The target is a DUF5710 domain-containing protein from Xenorhabdus.

Target sequence: KHMLRIDLNVPDDEYEQARKLGARWDAAAQIWYIDNSVDPTPFMNWLPFYNVHAEYWYLAQTQASCPHCHKHTTVTAFMLPAGHQLLEADNGDEPGTEVDYTEQDSPAFLFYIADIPSLVRNVLPGFHHRLRKAVSQRLRRQHWINHCEHCDVQQDDTELFAEVGGAFFSCVQRASGSYSAASYRSAVCGVL

Starting binder sequence: PLFLKAYTPEMLRVQRDRKREGRPTSDNKLPSYMMEKLPGLSAEEVKRKFKKAFLKYIKEEIKK

Modelled complex:
Amino acid sequence: KHMLRIDLNVPDDEYEQARKLGARWDAAAQIWYIDNSVDPTPFMNWLPFYNVHAEYWYLAQTQASCPHCHKHTTVTAFMLPAGHQLLEADNGDEPGTEVDYTEQDSPAFLFYIADIPSLVRNVLPGFHHRLRKAVSQRLRRQHWINHCEHCDVQQDDTELFAEVGGAFFSCVQRASGSYSAASYRSAVCGVL
Amino acid sequence: PLFLKAYTPEMLRVQRDRKREGRPTSDNKLPSYMMEKLPGLSAEEVKRKFKKAFLKYIKEEIKK
């Protein structure tokens, strides 16, 4: 059984409450967290808002042509295998149904990532220092975005994943199961 | 295991549709998308439902 760690969003004026309930402080990440040793129920109001879950994930890397300087730059993406889960409202035949994690039957690349747990964030600099949180020009919201290693211009996720000619476009097509297993593995080059 | 917050293709479609219709895209797109799926609830009620589902999942993971 793997150890489960959940980061908490604790307001500054509630640190003492979190500590008394059994949350722990990670000084390096500057964040409160809980693990398997405590009942998570009292911490509900501090839980982060995560809509994606996966037992396994991959970091894929490839080269993209920067739209500003036209040089090739390394871009990094999260790829989730089939069996990952998305938090969704079940709209069945009746309104007001349950909210639950729904298993996905195909692999997916994640784009416009808003929030990453601290333990996962700690490994990102080791793979690509240009993937960082910034205000997206397209969405005007803060996301983890690749930046060109030469000119530091944002490499928009819609262009990388969803448009013909995008660096991950063929990998997204292969992840949907439209290609052989050998071709799939050659398209995913990340290491975890 | 990995838990994170990201936008899905469906969430991006909702944002584009709202922009095309001249409707605001909220600062928190997950509540806005899910509010369309859970009509009649306030943003706070939607967030509580999502956190409750996450809490349920955490409890199941601890039992494993």

Every structure and binding outcome here is a computed prediction, with no laboratory measurement behind it.

## Design 1: Phe3 to Met, Leu4 to Gln

In the starting binder, our first reference, strand residue Phe3 touches target Tyr50 and His53. Its neighbor Leu4 forms backbone hydrogen bonds with target Asn51 and Val52 and contacts Leu110 and Ile113.

The pair of mutations is predicted to be tolerated, and the reference stays. The binder repositions: Met3 meets target Ala108 and Phe109, while Gln4 finds no lasting partner. Similar outcomes can evidently conceal different interfaces.

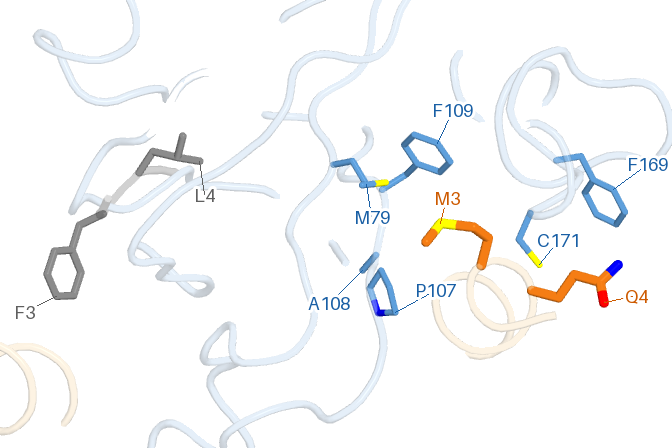
Phe3 to Met and Leu4 to Gln, with the old binder overlaid on the new pose, old side chains gray, new ones orange, and target residues including Ala108 and Phe109 blue. Only one of the repeated predictions is pictured each time, with dashes for its possible hydrogen bonds; the text goes by what most predictions agree on, which may be fewer bonds.

## Design 2: Tyr7 to Glu

Tyr7 ends the binder's strand, against target Tyr112 and Leu139. Glutamate scores level with the reference and is not kept. It touches target Phe111 and Tyr112 and makes a backbone hydrogen bond with Phe111, which may offset losing the ring.

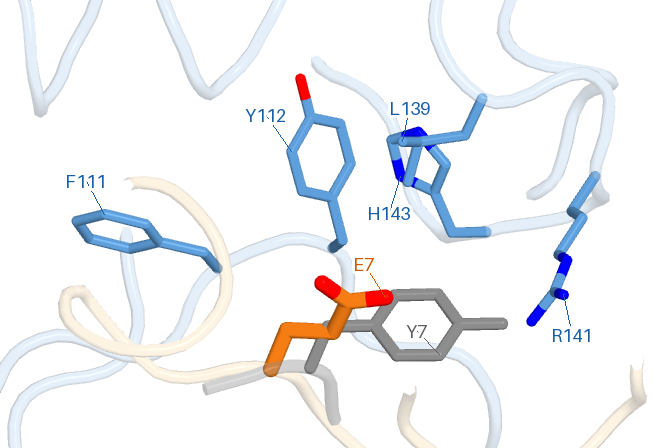
Tyr7 to Glu, with target Phe111, Tyr112 and Leu139.

## Design 3: Ala6 to Ile, Lys29 to Pro

Binder strand residue Ala6 touches target Ile113 and hydrogen-bonds through its backbone to Asn51. Lys29, in the binder's second helix, only grazes target Leu139.

This design is predicted to bind more tightly and becomes the reference. In an adjusted orientation, Ile6 adds target Val52, while Pro29 meets target Arg141, which also gains hydrogen bonds from binder Gln15 and Asp27. Extra hydrophobic burial could help, as could removing a positive charge near arginine, but neither mutation can be credited alone.

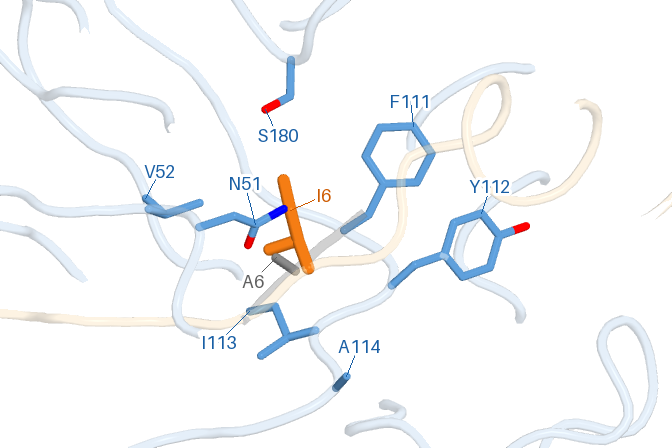
Ala6 to Ile, with target Asn51, Val52 and Ile113.

## Design 4: Leu4 to Ile

Binder Leu4 now touches target Ile116 and pairs its backbone with Asn51 and Val52. The mutation is predicted to be tolerated, leaving the reference unchanged. Isoleucine preserves these interactions and adds target Val52, Leu110 and Ile113, so more contacts need not mean a better design.

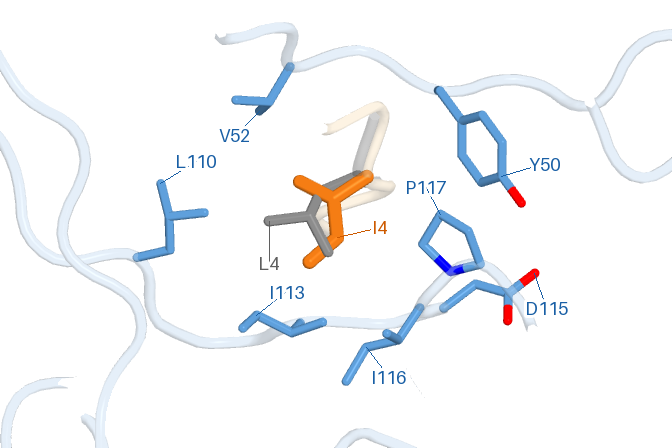
Leu4 to Ile, with target Val52, Leu110, Ile113 and Ile116.

## Design 5: Met11 to Asn

Met11, in the binder's first helix, has only marginal contact with target Asn51. Asparagine is predicted to weaken binding and is dropped. It reaches target Phe111, but the binder moves and its Gln15 loses the hydrogen bond to target Arg141. Asparagine suits helices less well than methionine and may unsettle this segment.

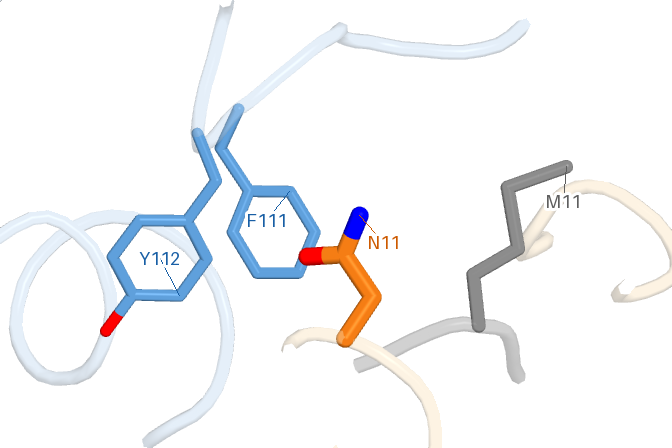
Met11 to Asn, with the old binder overlaid on the new pose, beside target Phe111 and Tyr112.

## Design 6: Leu30 to Phe

From the binder's second helix, Leu30 rests against target Asn51. The design scores below the reference. Phenylalanine additionally reaches target Leu87, while binder Ala53 loses target Val99. The bulkier ring may disturb how the helices sit together.

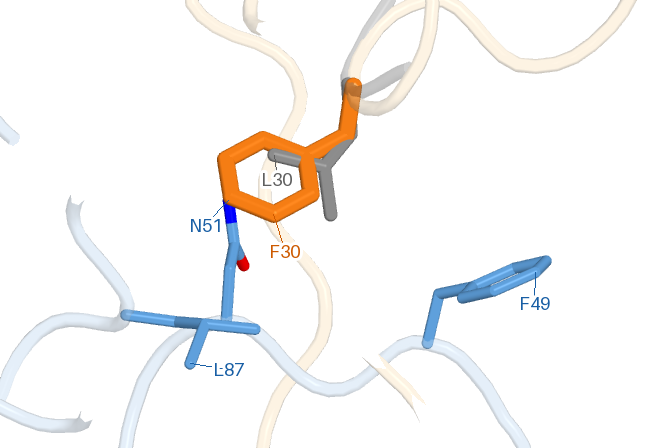
Leu30 to Phe, with target Phe49, Asn51 and Leu87.

## Design 7: Tyr7 to Arg, Leu38 to Ile

In the reference, binder Tyr7 pairs its backbone with target Tyr112 and touches Ala114. Leu38, in a binder loop, contacts target Ala89.

Together the mutations are predicted to destabilize the complex. The binder settles differently, with Arg7 disengaged and Ile38 just brushing target Val99. Either loss could matter, and the two cannot be separated here.

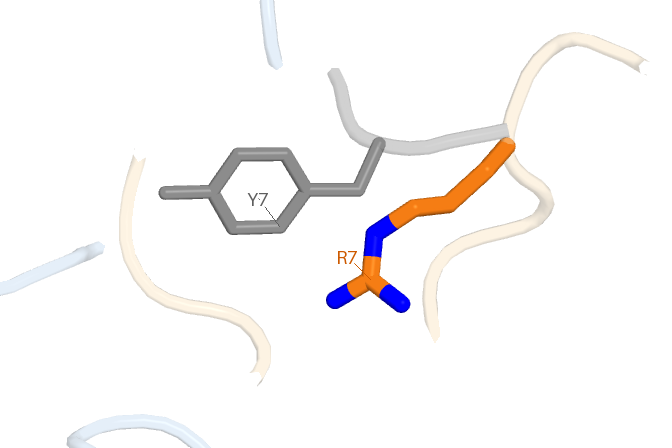
Tyr7 to Arg, with the old binder overlaid on the new pose and no target residue near enough to draw.

## Design 8: Leu38 to Arg

This time binder Leu38, the partner of target Ala89, changes alone. The design is predicted to bind more weakly. Arg38 holds no consistent contact, and the repositioned binder loses its hydrogen bonds to target Arg141. Leucine's shape and nonpolar surface may both help seat this loop, which would also fit the isoleucine design.

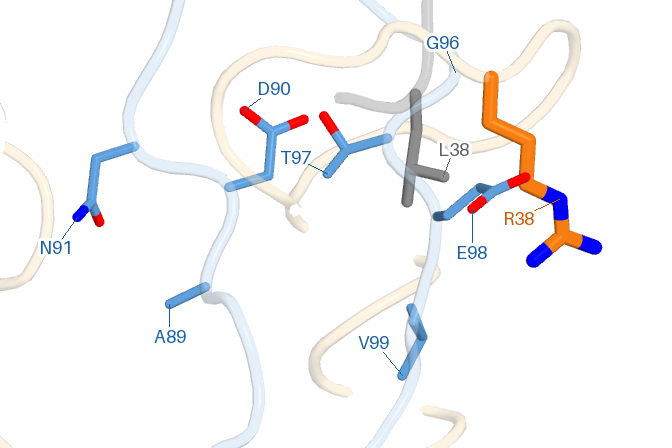
Leu38 to Arg, with target Ala89, Glu98 and Val99.

## Design 9: Leu2 to Arg

Leu2 begins the binder's strand, pairing its backbone with target Ala54 and lying among Trp57, Phe78 and Val120. The mutation is predicted to be damaging. Arginine retains all of these except Phe78, but it brings a charge into a hydrophobic patch, where shedding water is probably costly.

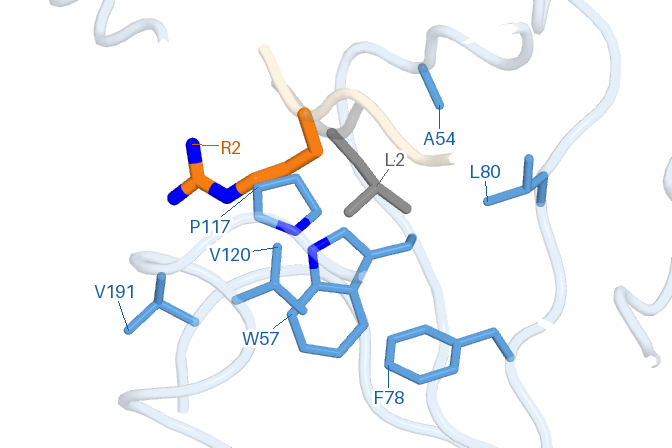
Leu2 to Arg, with target Trp57, Phe78 and Val120.

## Design 10: Lys51 to Glu

Lys51, in the binder's third helix, lies along target Met44, Asn45 and Phe49 and hydrogen-bonds to the Asn45 backbone. Reversing its charge is predicted to weaken binding. Glutamate keeps only the Met44 contact, probably because it is shorter and cannot donate a hydrogen bond to a backbone carbonyl.

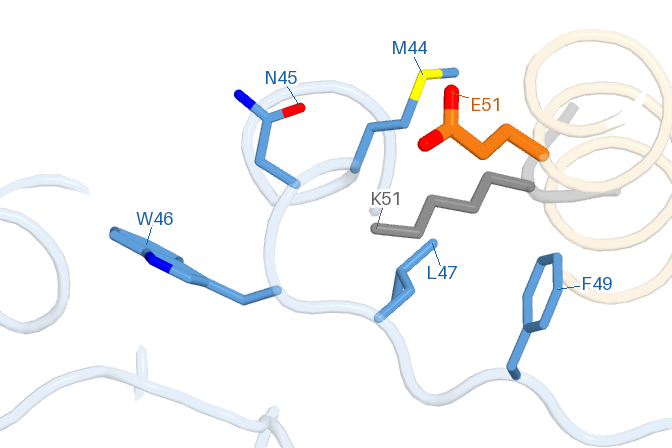
Lys51 to Glu, with target Met44, Asn45 and Phe49.

## Design 11: Tyr57 to Val

Farther along that binder helix, Tyr57 hydrogen-bonds to target His53 and Gln85 and touches Tyr101. The valine design is predicted to bind far more tightly and becomes the reference.

Val57 still touches target His53 and Tyr101 but gives up the hydrogen bonds, while binder Leu4 regains target Val52 and Leu110. A compact side chain may let the helix settle more comfortably, although the contacts do not explain so large a gain.

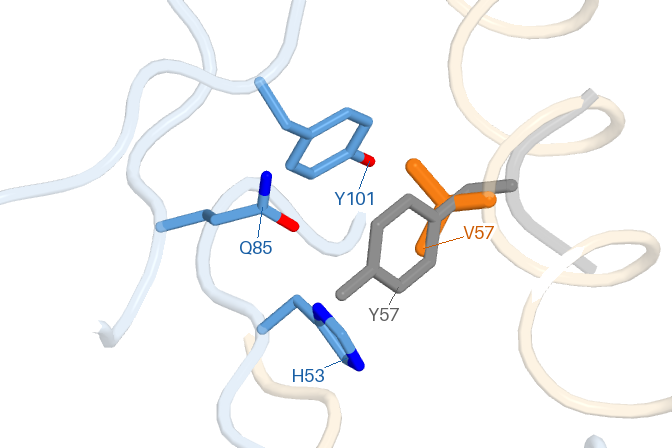
Tyr57 to Val, with target His53, Gln85 and Tyr101.

## Design 12: Phe54 to Ser

Phe54, also in the binder's third helix, nestles among target Leu47, Pro48, Tyr50 and Tyr101. Serine scores below the new reference. It only skims Leu47, Tyr50 and Tyr101, suggesting that a small polar group leaves this hydrophobic hollow underfilled.

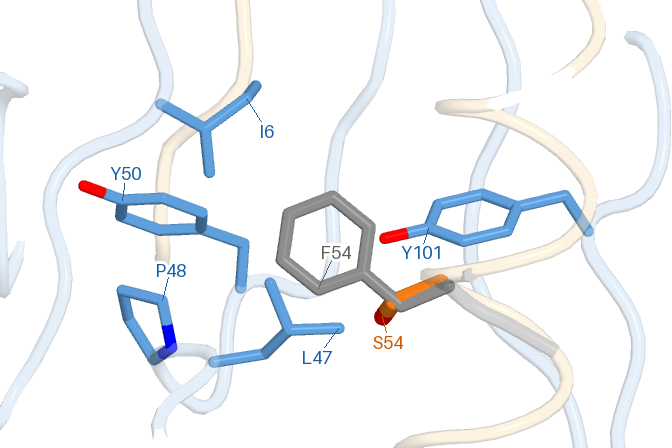
Phe54 to Ser, with target Leu47, Pro48, Tyr50 and Tyr101.

## Design 13: Asn28 to Asp

Asn28 sits in a binder loop, scarcely reaching target Phe49. The mutation is predicted to be advantageous and is carried into the reference. Asp28 has no persistent target partner, so contacts do not explain the gain. One possibility is that its negative charge stabilizes the start of the binder's second helix.

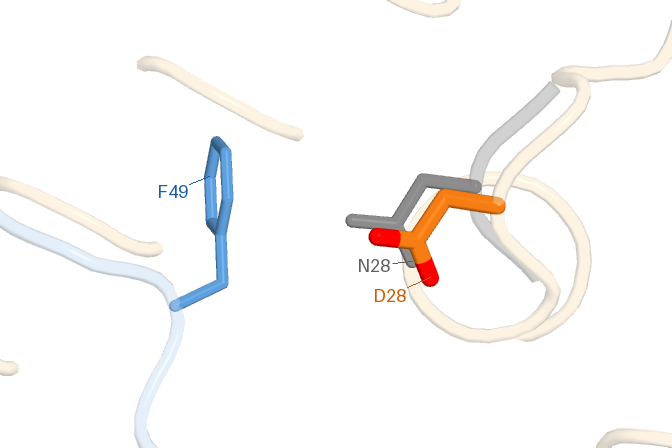
Asn28 to Asp, with target Phe49.

## Design 14: Lys37 to Trp

Lys37 ends the binder's second helix, beside target Ala89. Tryptophan is predicted to destabilize the complex. It still touches only Ala89, and binder Phe50 loses target Asn51. The large ring may remain exposed where lysine is comfortable in water.

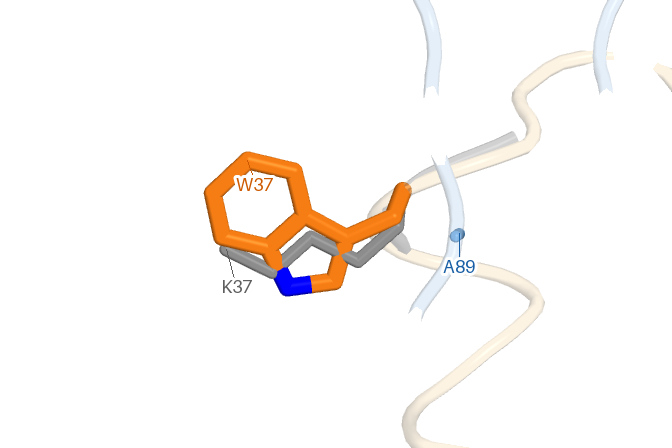
Lys37 to Trp, with target Ala89.

## Design 15: Phe50 to Tyr

In the binder's third helix, Phe50 contacts target Phe49, Tyr50, Asn51 and Leu87. This design scores below the reference. The new tyrosine hydrogen-bonds to the backbones of target Pro48 and Tyr50 but loses Asn51. Those bonds may not repay the cost of burying a hydroxyl group.

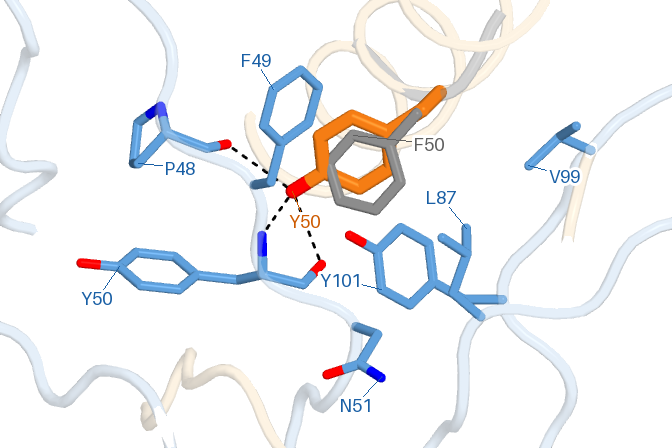
Phe50 to Tyr, with target Pro48, Phe49, Tyr50 and Leu87.

## Design 16: Leu2 to Glu

In the current reference, binder Leu2 touches target Trp57 and Val120 and pairs with the Ala54 backbone. The glutamate design is predicted to bind far more weakly, although all these contacts persist. As with arginine, burying a charge is the likely penalty, and glutamate has less nonpolar chain to offer the patch.

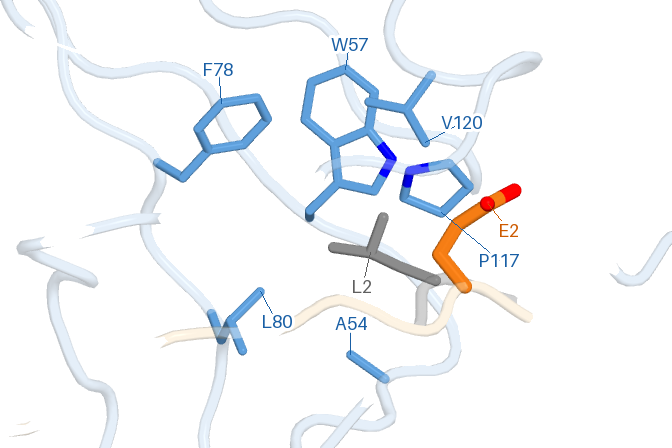
Leu2 to Glu, with target Ala54, Trp57 and Val120.

## Design 17: Gln15 to Tyr

Gln15, in the binder's first helix, hydrogen-bonds to target Arg141. Tyrosine scores about the same as the reference and is not adopted. It makes only glancing contact with Arg141, but binder Lys19 is no longer close to that arginine. Reduced repulsion may balance the lost bond.

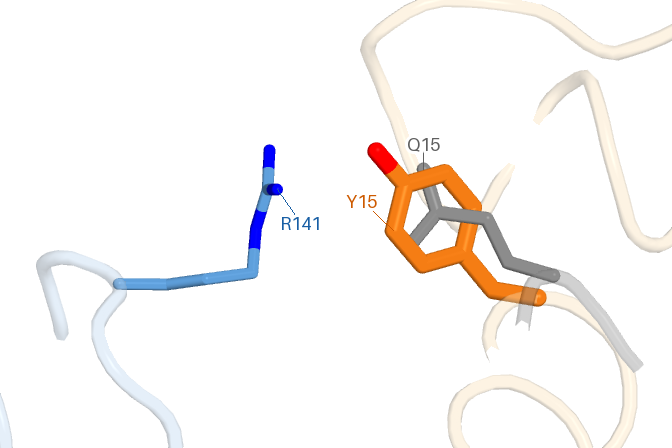
Gln15 to Tyr, with target Arg141.

## What the predictions favor

Design 13 is the best overall and is predicted to bind far more tightly than the start. It combines Ala6 to Ile, Asn28 to Asp, Lys29 to Pro and Tyr57 to Val.

Final binder sequence: PLFLKIYTPEMLRVQRDRKREGRPTSDDPLPSYMMEKLPGLSAEEVKRKFKKAFLKVIKEEIKK

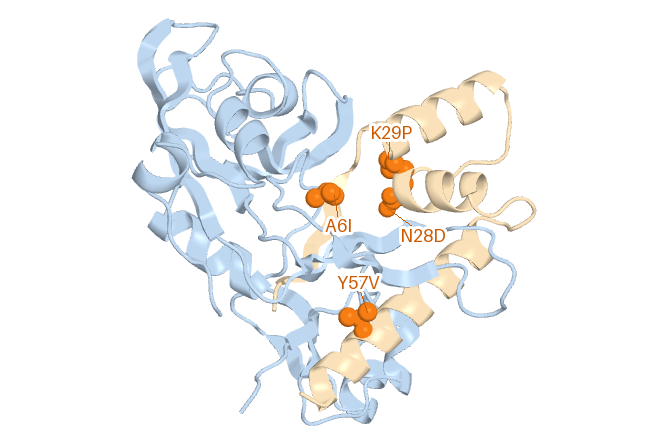
The final complex, with the target pale blue, the binder pale orange and side chains that differ from the start as orange spheres.

Two parts of the binder carry most of the modelled interface. The first is the strand, whose backbone bonds to target Asn51, Val52 and Ala54 and to Tyr112, Ala114 and Asp115. Here the predictions favor hydrophobic leucine at binder position 2, while positions 3, 4 and 7 accept some variation. Isoleucine at 6 is favored together with proline at 29.

The second is the third helix. The predictions favor phenylalanine at binder positions 50 and 54, against the target surface around Leu47 to Tyr50, a long hydrogen-bond donor such as lysine at 51, and compact, nonpolar valine at 57. Elsewhere in the binder they prefer methionine at 11, aspartate at 28 and leucine at 38.

The predictions argue against charge at binder positions 2 and 38, glutamate at 51, bulky aromatics at 30 and 37, and a small polar residue at 54. At 50 and 57, they favor a nonpolar fit over the extra hydrogen bonds that tyrosine offers.